The target is the HigA family addiction module antidote protein from Pseudomonadota, and its sequence is: MSLVTHPSHPGEVLMELYLLPLEMSMITLAKRLDVPRTRIERLVRGQTALSADTAMRLAAFFETTPEFWMNLQRAWDLACVRETVDLSGIRPLEKKLGQAVEPPPMLGAIQAN
The starting antibody, heavy then light, with residues numbered straight along each chain: VH: EVQLQQSGAELVKPGASVKLSCTASGFTFFVTLLHWVKQRPEKGLEWIGRIFPKFGVAKYDPKFQDKATITADTSSNTAYLQLSSLTSEDTAVYYCAGTFLVNLAYWGQGTTLTVSS VL: DIQMTQSPASLSASVGETVTITCRASGNINNRLAWYQQKQGKSPQLLVYNAKYLVDGVPSRFSGSGSGTQYSLKINSLQPEDFGSYYCQHASSTPGTFGGGTKLEIK

Backbone model:
């Protein structure tokens, strides 16, 4: 169940859920991640995307998965595009007429989440 | 789905201590903060504090700094609120509330604490 | 510390009326404001986040607005199920106090 429809930028998540609660500065994080300070500053300000490289470093440092961070970026990107994109000219691919198509079993969908 | 299940009602004497619990399911503590909120009868909501369970880091409203201790056990997905030196002012319903972001989106059912001689 | 001043403390209105509840922050909170509804005997529920976005499933007769230090929750065409208490709060990892609350009673 989705509680909210407007996700936060991954930089806001990093600031609000990690840096502020841990009382860690952006400078300290940048040093611990071995990246330029400006990479962290722009990310926290919402000016740049969270890259896969940054996701790997954050995951190593905070002991999360890299997928946690990349999923935040994915959700943000889709939300932004949904607000601006015009899809009215795109029609779904026509399906075969008269054929009942049972979708393949979801391989591990219940097990994999 | 996220659920927060709180421990049952407590009746305690003044001067004692109590430890309330809140067990989470449907998410892991490494992606959420857990908060405690007090509500006295016919009063508003008062924020007590919160914990980052993965790292054990807690913060408190200064009003509760000497009253409350918030801890967590990530192996059982359970957070605790310990209240010390109980007085009648501590009689209230206590809620735990979880976040995925900064909003208090998931609330437990509340635990009624009665402090009575 | 950001303090939230909420008004009115209580409000009586009839079904079908439109009401507005306001919340003032002691400093700029940059739309990081949440609204909660608490029905009698129940836990609070999040209604609005980031000042204006409705939680999924909240009726469209609710709307949030405001910026800076001044915020409002508007309920159009009140329904019987809307009575209860309403609270604002600065939404952060270390939130400020809740607003004092507004008890909404149906006449």
């Amino acid at each position: 169940m989705s509680l909210v429809t407007h996700p936060s930028h991954p930089g806001e998540v990093l600031m609000e859920l990690y840096l502020l609660p841990l009382e860690m500065s952006m400078i300290t994080l940048a040093k611990r991640l071995d990246v330029p300070r400006t990479r962290i500053e722009r990310l926290v300000r919402g000016q740049t995307a969270l890259s896969a490289d940054t996701a790997m470093r954050l995951a190593a440092f905070f002991e999360t998965t890299p997928e946690f961070w990349m999923n935040l970026q994915r959700a943000w990107d889709l939300a932004c595009v949904r607000e601006t994109v015009d899809l009215s000219g795109i029609r779904p691919l026509e399906k075969k007429l008269g054929q009942a198509v049972e979708p393949p079993p979801m391989l591990g969908a219940i097990q994999a989440n | 789905e996220v659920q927060l299940q709180q421990s049952g009602a407590e009746l305690v004497k003044p001067g004692a201590s109590v430890k309330l619990s809140c067990t989470a399911s449907g998410f892991t503590f490494f992606v959420t903060l857990l908060h405690w909120v007090k509500q006295r009868p016919e009063k508003g909501l008062e924020w007590i504090g919160r914990i980052f369970p993965k790292f054990g880091v807690a913060k408190y409203d200064p009003k509760f700094q000497d009253k409350a201790t918030i801890t967590a056990d990530t192996s059982s997905n359970t957070a605790y609120l310990q209240l010390s030196s109980l007085t009648s002012e501590d009689t209230a319903v206590y809620y735990c509330a979880g976040t995925f972001l900064v909003n208090l989106a998931y609330w437990g059912q509340g635990t009624t604490l009665t402090v009575s001689s | 510390d950001i303090q939230m001043t909420q008004s009115p403390a209580s409000l009586s209105a009839s079904v079908g009326e439109t009401v507005t509840i306001t919340c003032r922050a002691s400093g700029n909170i940059n739309n990081r404001l949440a609204w909660y509804q608490q029905k009698q005997g129940k836990s609070p529920q999040l209604l609005v986040y980031n000042a204006k976005y409705l939680v999924d499933g909240v009726p469209s007769r609710f709307s949030g607005s405001g910026s800076g230090t001044q915020y409002s929750l508007k309920i159009n065409s009140l329904q019987p199920e809307d009575f209860g208490s309403y609270y604002c709060q600065h939404a952060s990892s270390t939130p400020g106090t809740f607003g004092g609350g507004t008890k909404l009673e149906i006449k």
Every structure and every verdict on binding in what follows is computed; none of it has been measured.

Is this binder a worse binder after heavy L33Y/light D56E/light S93I, one edit each in CDR-H1, CDR-L2 and CDR-L3, than the parent is?
Result: Yes, it is predicted to bind far worse, so the parent stays. In the parent, heavy Leu33 packs on target Leu17 and Pro21. Light Asp56 pairs backbone to backbone with target Leu3, and light Ser93 hydrogen-bonds with target Glu16 while resting on Pro21. The mutant's modelled pose is too uncertain to say what the new residues touch. One plausible inference is that Ile93, with no polar side-chain group, cannot replace serine's side-chain hydrogen bond. The three edits came together, so none can be blamed alone.

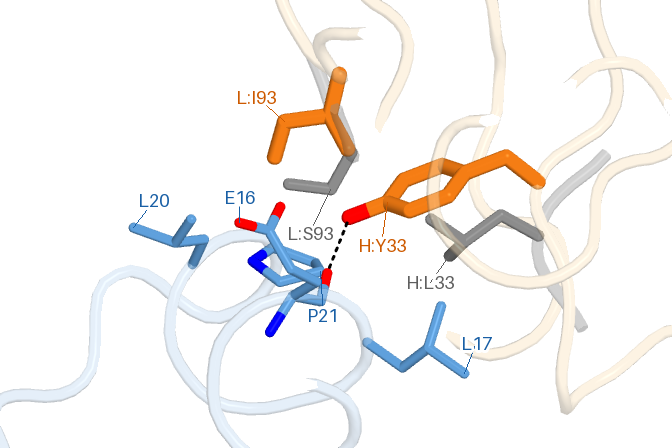
Close-up of heavy L33Y and light S93I, old side chains gray and new ones orange, with target Glu16, Leu17, Leu20 and Pro21 in blue. Throughout, dashed lines are the polar contacts of just the one model drawn; the text goes by what most predictions agree on, which may be fewer bonds.

Would the heavy R50T/Y106K variant, edited in CDR-H2 and CDR-H3, be a stronger or a weaker candidate for binding the target?
Result: Weaker, by prediction, and the parent stays. Heavy Arg50 packs on target Pro21 and heavy Tyr106 on target Leu3; neither Thr50 nor Lys106 keeps a steady contact. Elsewhere, light Ser93 loses its hydrogen bonds to Glu16 and its packing on Pro21, while heavy Lys59 picks up Pro21. Perhaps a charged lysine simply suits nonpolar Leu3 less well than an aromatic ring does. The two edits are not separated here.

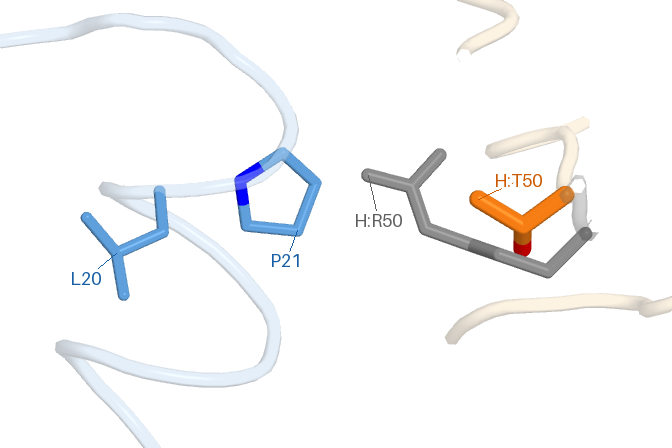
Close-up of heavy R50T beside target Leu20 and Pro21.

Briefly: heavy L33V/F55Y, in CDR-H1 and CDR-H2, and binding?
Result: Impairs it, and by a large margin in the prediction; the parent stays. Heavy Leu33 sits on target Leu17 and Pro21, and heavy Phe55 on target Leu22 and Phe62. The mutant has no pose reliable enough to compare with that. Valine is smaller than leucine, so it may fill less of the space beside Leu17 and Pro21, but the paired edit leaves this open.

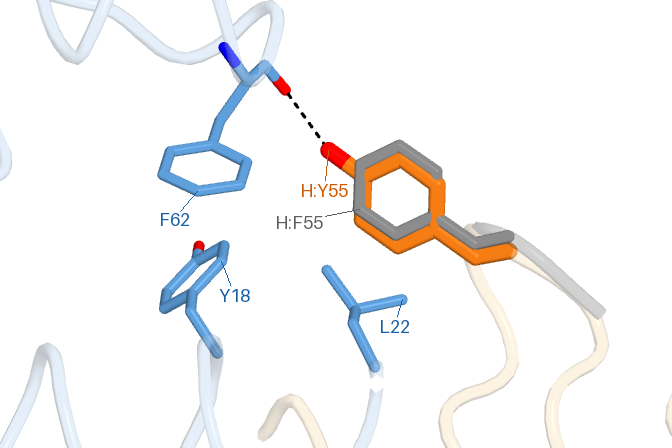
Close-up of heavy F55Y with target Tyr18, Leu22 and Phe62.

Is this binder a worse binder after heavy F55L/L101P/A105S, one edit in CDR-H2 and two in CDR-H3, than the parent is?
Result: Yes, far worse as predicted, and the parent is kept. Before the edits, heavy Phe55 packs on target Leu22 and Phe62, heavy Leu101 on target Ser8, and heavy Ala105 on target Leu3. Afterwards the model again settles on no trustworthy arrangement. Leucine lacks the aromatic ring that Phe55 lays against Leu22 and Phe62, which may be part of the cost; the other two edits could matter as much.

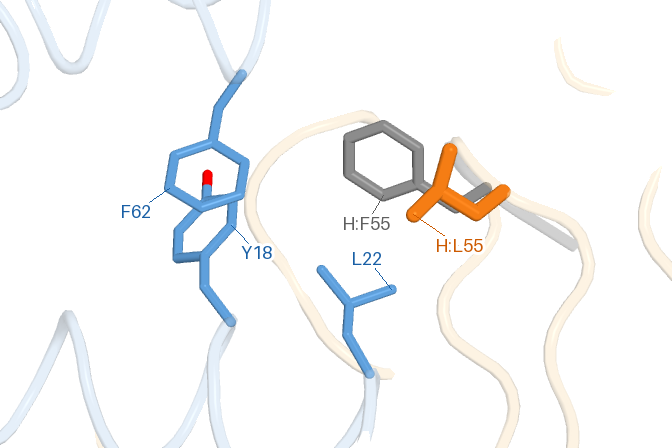
Close-up of heavy F55L with target Tyr18, Leu22 and Phe62.

Would the heavy V31W/A105F/light D56A/S93L variant, edited in CDR-H1, CDR-H3, CDR-L2 and CDR-L3, be a stronger or a weaker candidate for binding the target?
Result: Weaker, the prediction says, so nothing is carried forward. Much survives: Trp31 still packs on target Phe68, Phe105 on target Leu3, and Ala56 keeps the backbone pairing with Leu3. Light Leu93 packs on target Glu16, Leu20 and Pro21, but both of serine's hydrogen bonds with Glu16 are gone, and heavy Arg50 loses Pro21. The likely reading is that added greasy contact does not repay the lost polar ones, though four edits moved at once.

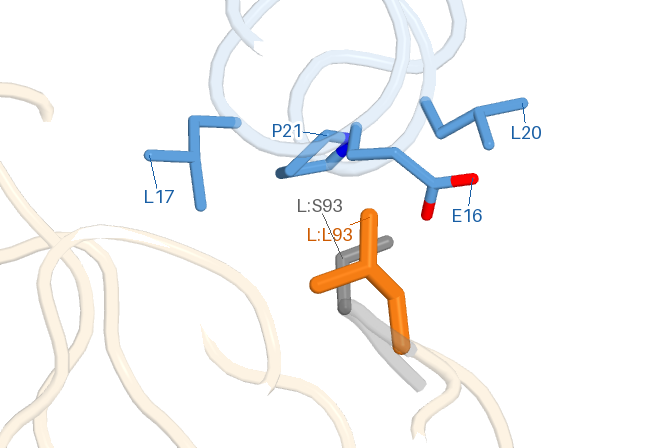
Close-up of light S93L among target Glu16, Leu17, Leu20 and Pro21.

Briefly: heavy R50N/light Y53L, in CDR-H2 and CDR-L2, and binding?
Result: Impairs it badly, on the computed evidence, and the parent stands. Heavy Arg50 packs on target Pro21, and light Tyr53 on target His6. The mutant's placement is too unsure to tell whether either contact persists. Asparagine is shorter than arginine, as threonine was, so it may not reach Pro21; whether that or the light-chain edit does more harm is unknown.

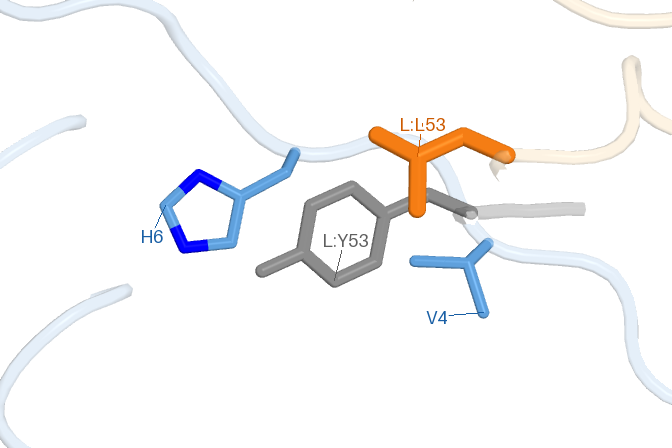
Close-up of light Y53L with target Val4 and His6.

Is this binder a worse binder after heavy F30Q/Y106L, in CDR-H1 and CDR-H3, than the parent is?
Result: Yes, it is predicted to bind worse, and the parent remains. Heavy Phe30 only grazes target Tyr18, and Gln30 has no lasting contact. Heavy Tyr106 leaves target Leu3 when it becomes leucine. Light Ser93 again loses Glu16 and Pro21, while light Leu54 gains a backbone hydrogen bond to target Thr5 and light Asp56 packs on that same residue. Leucine is nonpolar, yet like lysine it lacks tyrosine's ring, so the ring itself may be what holds Leu3.

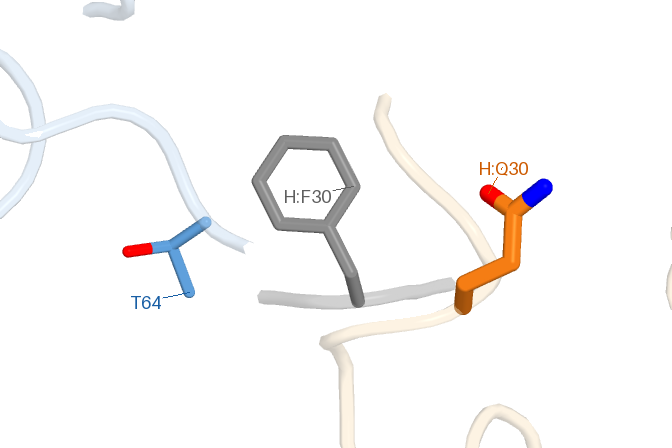
Close-up of heavy F30Q near target Thr64.

Would the heavy L101D/light R32K variant, edited in CDR-H3 and CDR-L1, be a stronger or a weaker candidate for binding the target?
Result: Stronger, it is predicted, and this mutant becomes the parent. Heavy Leu101 had merely packed on target Ser8; Asp101 hydrogen-bonds to both the backbone and the side chain of Ser8. Light Arg32 had salt bridges with target Glu12 and Glu16, and Lys32 keeps only the one to Glu12. A polar side chain plausibly suits polar Ser8 better than leucine does. The share owed to each edit is not isolated.

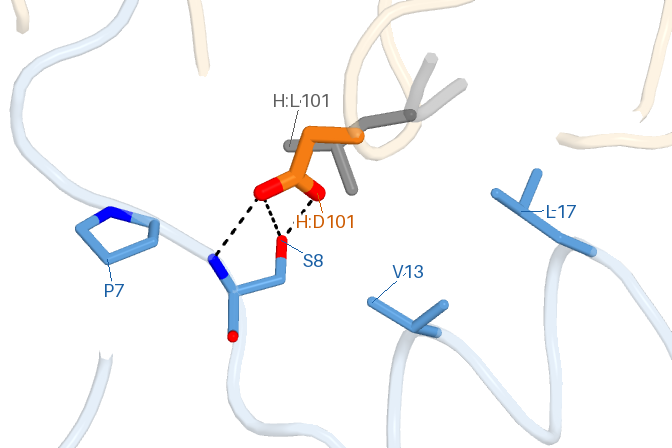
Close-up of heavy L101D with target Pro7, Ser8, Val13 and Leu17.

Briefly: light Y53R/S93R, in CDR-L2 and CDR-L3, and binding?
Result: Impairs it, according to the prediction, so the parent with Asp101 and Lys32 stays. Arg53 still packs on target His6 and even adds a salt bridge with target Glu83. Arg93, however, packs on target Leu20 and gives up Ser93's backbone hydrogen bond to Glu16 and its packing on Glu16 and Pro21. Arginine is much larger than serine, so it may disturb a close fit there. The new salt bridge does not rescue the pair.

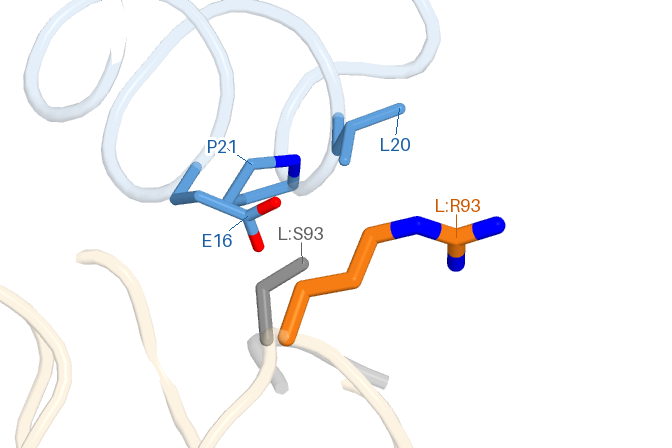
Close-up of light S93R with target Glu16, Leu20 and Pro21.

Is this binder a worse binder after heavy F30W/V31I/T32V/A105G, three edits in CDR-H1 and one in CDR-H3, than the parent is?
Result: No, it is predicted to bind better, and it becomes the new parent. Heavy Thr32 packed on target Leu17 and Tyr18; Val32 holds both and adds Phe68. Trp30 just brushes Phe68, Ile31 has no steady contact, and Gly105 touches Leu3 as lightly as alanine did. Heavy Phe100 now packs on target Leu3 and heavy Val102 on target Val13, while light Lys32 loses Glu12. Valine's nonpolar side chain may suit this greasy patch better than threonine's, but the gain belongs to the group.

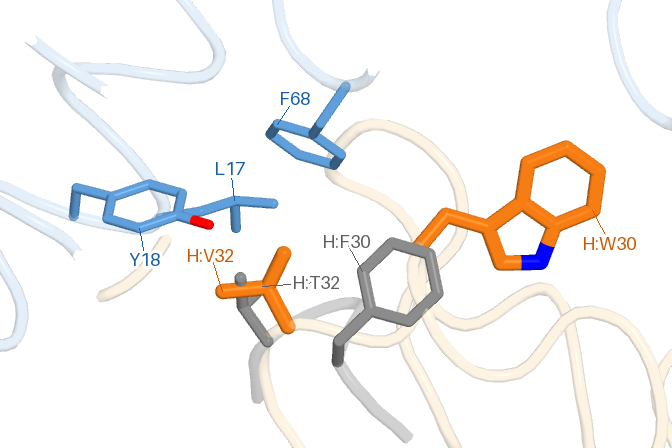
Close-up of heavy T32V and F30W with target Leu17, Tyr18 and Phe68.

Would the heavy F52H/F55Y/light Y53N variant, with two edits in CDR-H2 and one in CDR-L2, be a stronger or a weaker candidate for binding the target?
Result: Weaker, and far so in the prediction; the parent stays. Heavy His52 keeps target Leu22 but loses Tyr18. Tyr55 keeps Leu22 and Phe62 and adds a hydrogen bond to the backbone of Phe62. Light Asn53 hardly meets His6. Heavy Trp30 gains Met1 and light Lys32 regains Glu12, but Phe100 loses Leu3, Val102 loses Val13 and light Ser93 loses its backbone bond to Glu16. Histidine is smaller and more polar than phenylalanine, which may leave Tyr18 poorly covered.

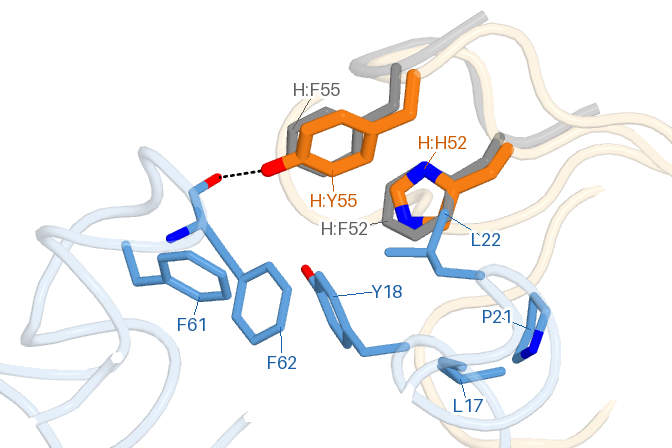
Close-up of heavy F55Y and F52H with target Leu17, Tyr18, Pro21, Leu22, Phe61 and Phe62.

Briefly: heavy F52H/D101L/light V55A, in CDR-H2, CDR-H3 and CDR-L2, and binding?
Result: Impairs it, as predicted, and the parent holds. His52 hydrogen-bonds to the backbone of target Leu17 and keeps Leu22, but Tyr18 is lost again. Leu101 makes only glancing contacts, Ser8 among them, and light Ala55 just grazes Leu3 and Val4 where valine had packed on Leu3. New salt bridges from heavy Lys59 to Glu23 and light Lys32 to Glu12 do not compensate. Leucine cannot make aspartate's side-chain hydrogen bonds to Ser8, a likely part of the loss.

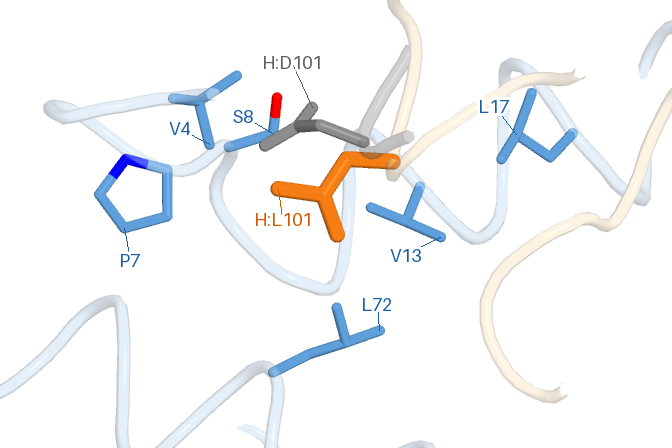
Close-up of heavy D101L with target Val4, Pro7, Ser8, Val13, Leu17 and Leu72.

Is this binder a worse binder after heavy W30D/A58T/light P95Y, in CDR-H1, CDR-H2 and CDR-L3, than the parent is?
Result: No, it is predicted to bind better, and it takes over as the parent. The contacts do not explain why. Trp30 had only brushed target Phe68, and Asp30 holds nothing steadily; positions 58 and 95 lack a steady target contact both before and after.

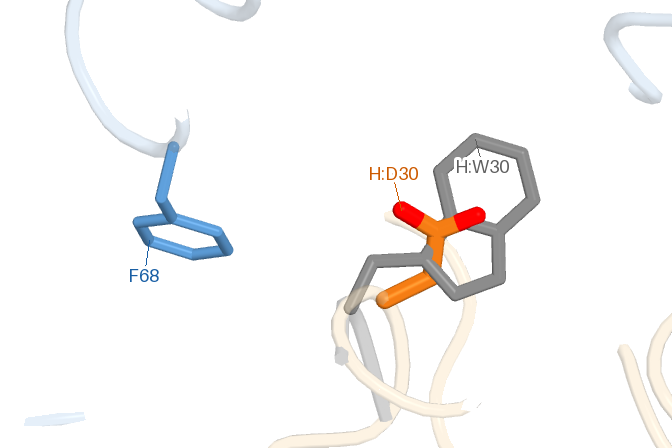
Close-up of heavy W30D near target Phe68.

Would the heavy V32P/D101L/V102I variant, with one edit in CDR-H1 and two in CDR-H3, be a stronger or a weaker candidate for binding the target?
Result: Weaker, by prediction, so the parent is unchanged. Pro32 keeps target Leu17 and Tyr18 but drops Phe68. Ile102 keeps Glu16 and Leu17 but drops Val13. Leu101 once more trades the hydrogen bonds to Ser8 for faint contacts, and heavy Thr99 loses Leu17. Asp30 gains Phe68, heavy Lys54 a hydrogen bond to the backbone of Phe62, and light Lys32 its bridge to Glu12. Losing the polar partner for Ser8 is again a reasonable suspect, not an isolated one.

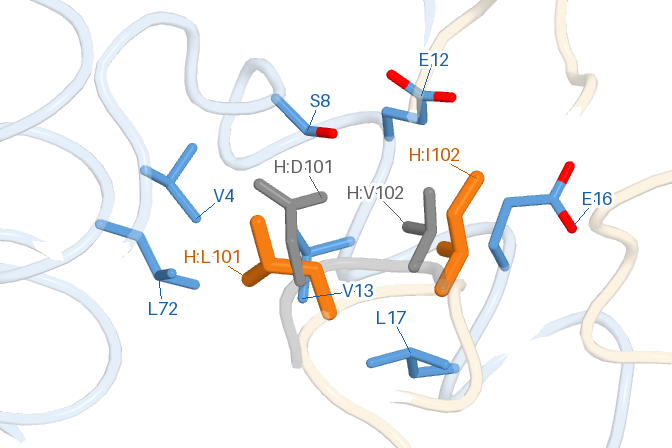
Close-up of heavy D101L and V102I with target Val4, Ser8, Glu12, Val13, Glu16, Leu17 and Leu72.

Briefly: heavy F29Y/Y106W, in CDR-H1 and CDR-H3, and binding?
Result: No real effect is predicted, and the edits are not carried forward. Phe29 lightly touched target Phe68; Tyr29 lightly touches Ile110, Gln111 and Ala112 instead. Trp106 packs on target Leu3 just as Tyr106 did, perhaps because it too is aromatic.

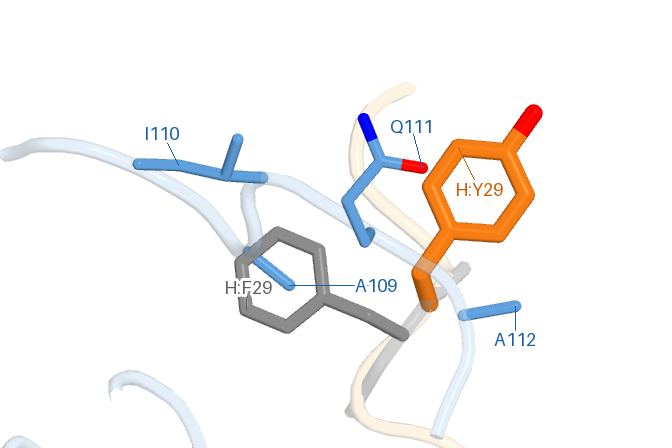
Close-up of heavy F29Y with target Ala109, Ile110, Gln111 and Ala112.

Is this binder a worse binder after heavy F52L/F55Y/light Y53P, two edits in CDR-H2 and one in CDR-L2, than the parent is?
Result: Yes, far worse in the prediction, and the parent stays. Leu52 keeps target Leu22 but not Tyr18. Tyr55 keeps Leu22 and bonds to the backbone of Phe62, yet no longer packs on that residue. Light Pro53 loses His6, and heavy Val32 loses Leu17, Tyr18 and Phe68 altogether. Ile31 gains Phe68, Lys54 the backbone of Phe62, and light Lys32 Glu12. Leucine, like histidine, is smaller than phenylalanine and may leave Tyr18 uncovered.

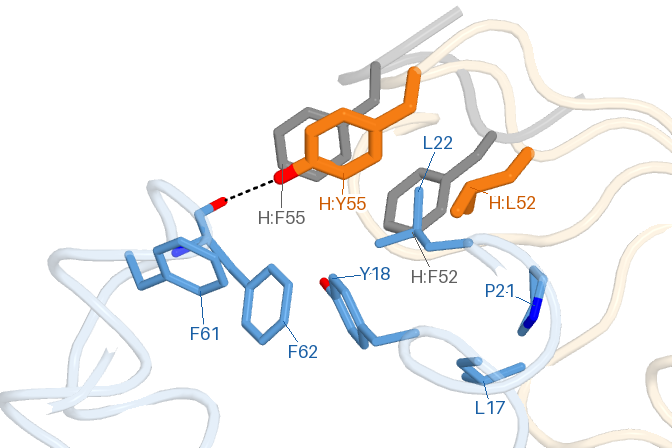
Close-up of heavy F52L and F55Y with target Leu17, Tyr18, Pro21, Leu22, Phe61 and Phe62.

Would the heavy L33M/F55L/V102F/light Y53R variant, edited in all three heavy CDRs and in CDR-L2, be a stronger or a weaker candidate for binding the target?
Result: Weaker, and by a large predicted margin; the parent stays. Met33 keeps target Leu17 but loses Pro21, and Leu55 swaps Phe62 for Tyr18 while keeping Leu22. Phe102 spreads over Ser8, Glu12, Val13, Glu16 and Leu17, and light Arg53 holds His6 and bridges to Glu83. Yet the whole binder shifts, and Val32 loses all three of its partners. Phenylalanine is bulkier than valine, so it may help force that shift, though four edits share the blame.

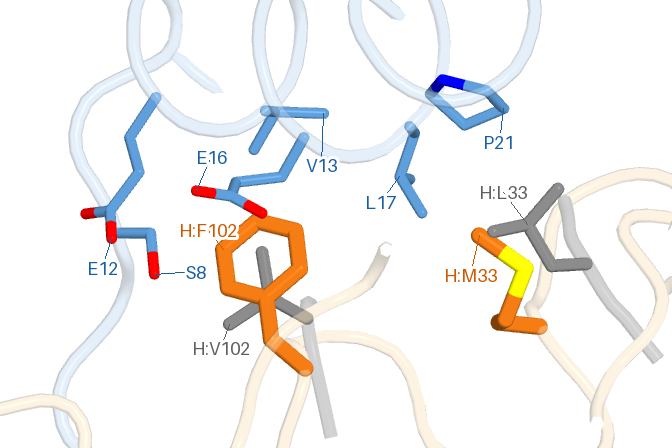
Close-up of heavy V102F and L33M with target Ser8, Glu12, Val13, Glu16, Leu17 and Pro21.

The best design overall is therefore the parent that gained heavy Asp30 and Thr58 and light Tyr95, predicted to bind far better than the start: VH: EVQLQQSGAELVKPGASVKLSCTASGFTFDIVLLHWVKQRPEKGLEWIGRIFPKFGVTKYDPKFQDKATITADTSSNTAYLQLSSLTSEDTAVYYCAGTFDVNLGYWGQGTTLTVSS VL: DIQMTQSPASLSASVGETVTITCRASGNINNKLAWYQQKQGKSPQLLVYNAKYLVDGVPSRFSGSGSGTQYSLKINSLQPEDFGSYYCQHASSTYGTFGGGTKLEIK

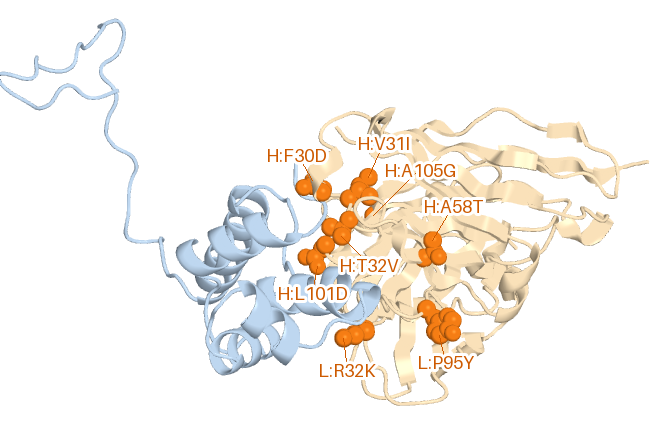
The whole final complex, target pale blue and binder pale orange, with the side chains that differ from the start as orange spheres.

So what does this target want from a binder? The predictions favor a nonpolar heavy-chain surface against target Leu17, Tyr18, Pro21, Leu22, Phe62 and Phe68. Keep phenylalanine at heavy 52 and 55, leucine at 33 and valine at 32 and 102. Every mutant that altered 33 or 55 fell far behind, even when Tyr55 gained a hydrogen bond, though always with other edits alongside. Arg50 also looks worth keeping over shorter Thr or Asn.

At heavy 101 they favor aspartate facing Ser8: it arrived with a gain, and both returns to leucine came with losses, always in company. Heavy 106 seems to need an aromatic ring on Leu3, with tyrosine and tryptophan about equal.

On the light chain, keep small, polar Ser93 by Glu16 and Pro21, and Tyr53 on His6; every replacement tried at either sat in a losing mutant. A positive charge at light 32 suits Glu12 and Glu16. Avoid trading these fitted contacts for bulk or for an extra salt bridge at the edge. And stay humble about heavy 30 and 58 and light 95, where a predicted gain came without contacts to explain it.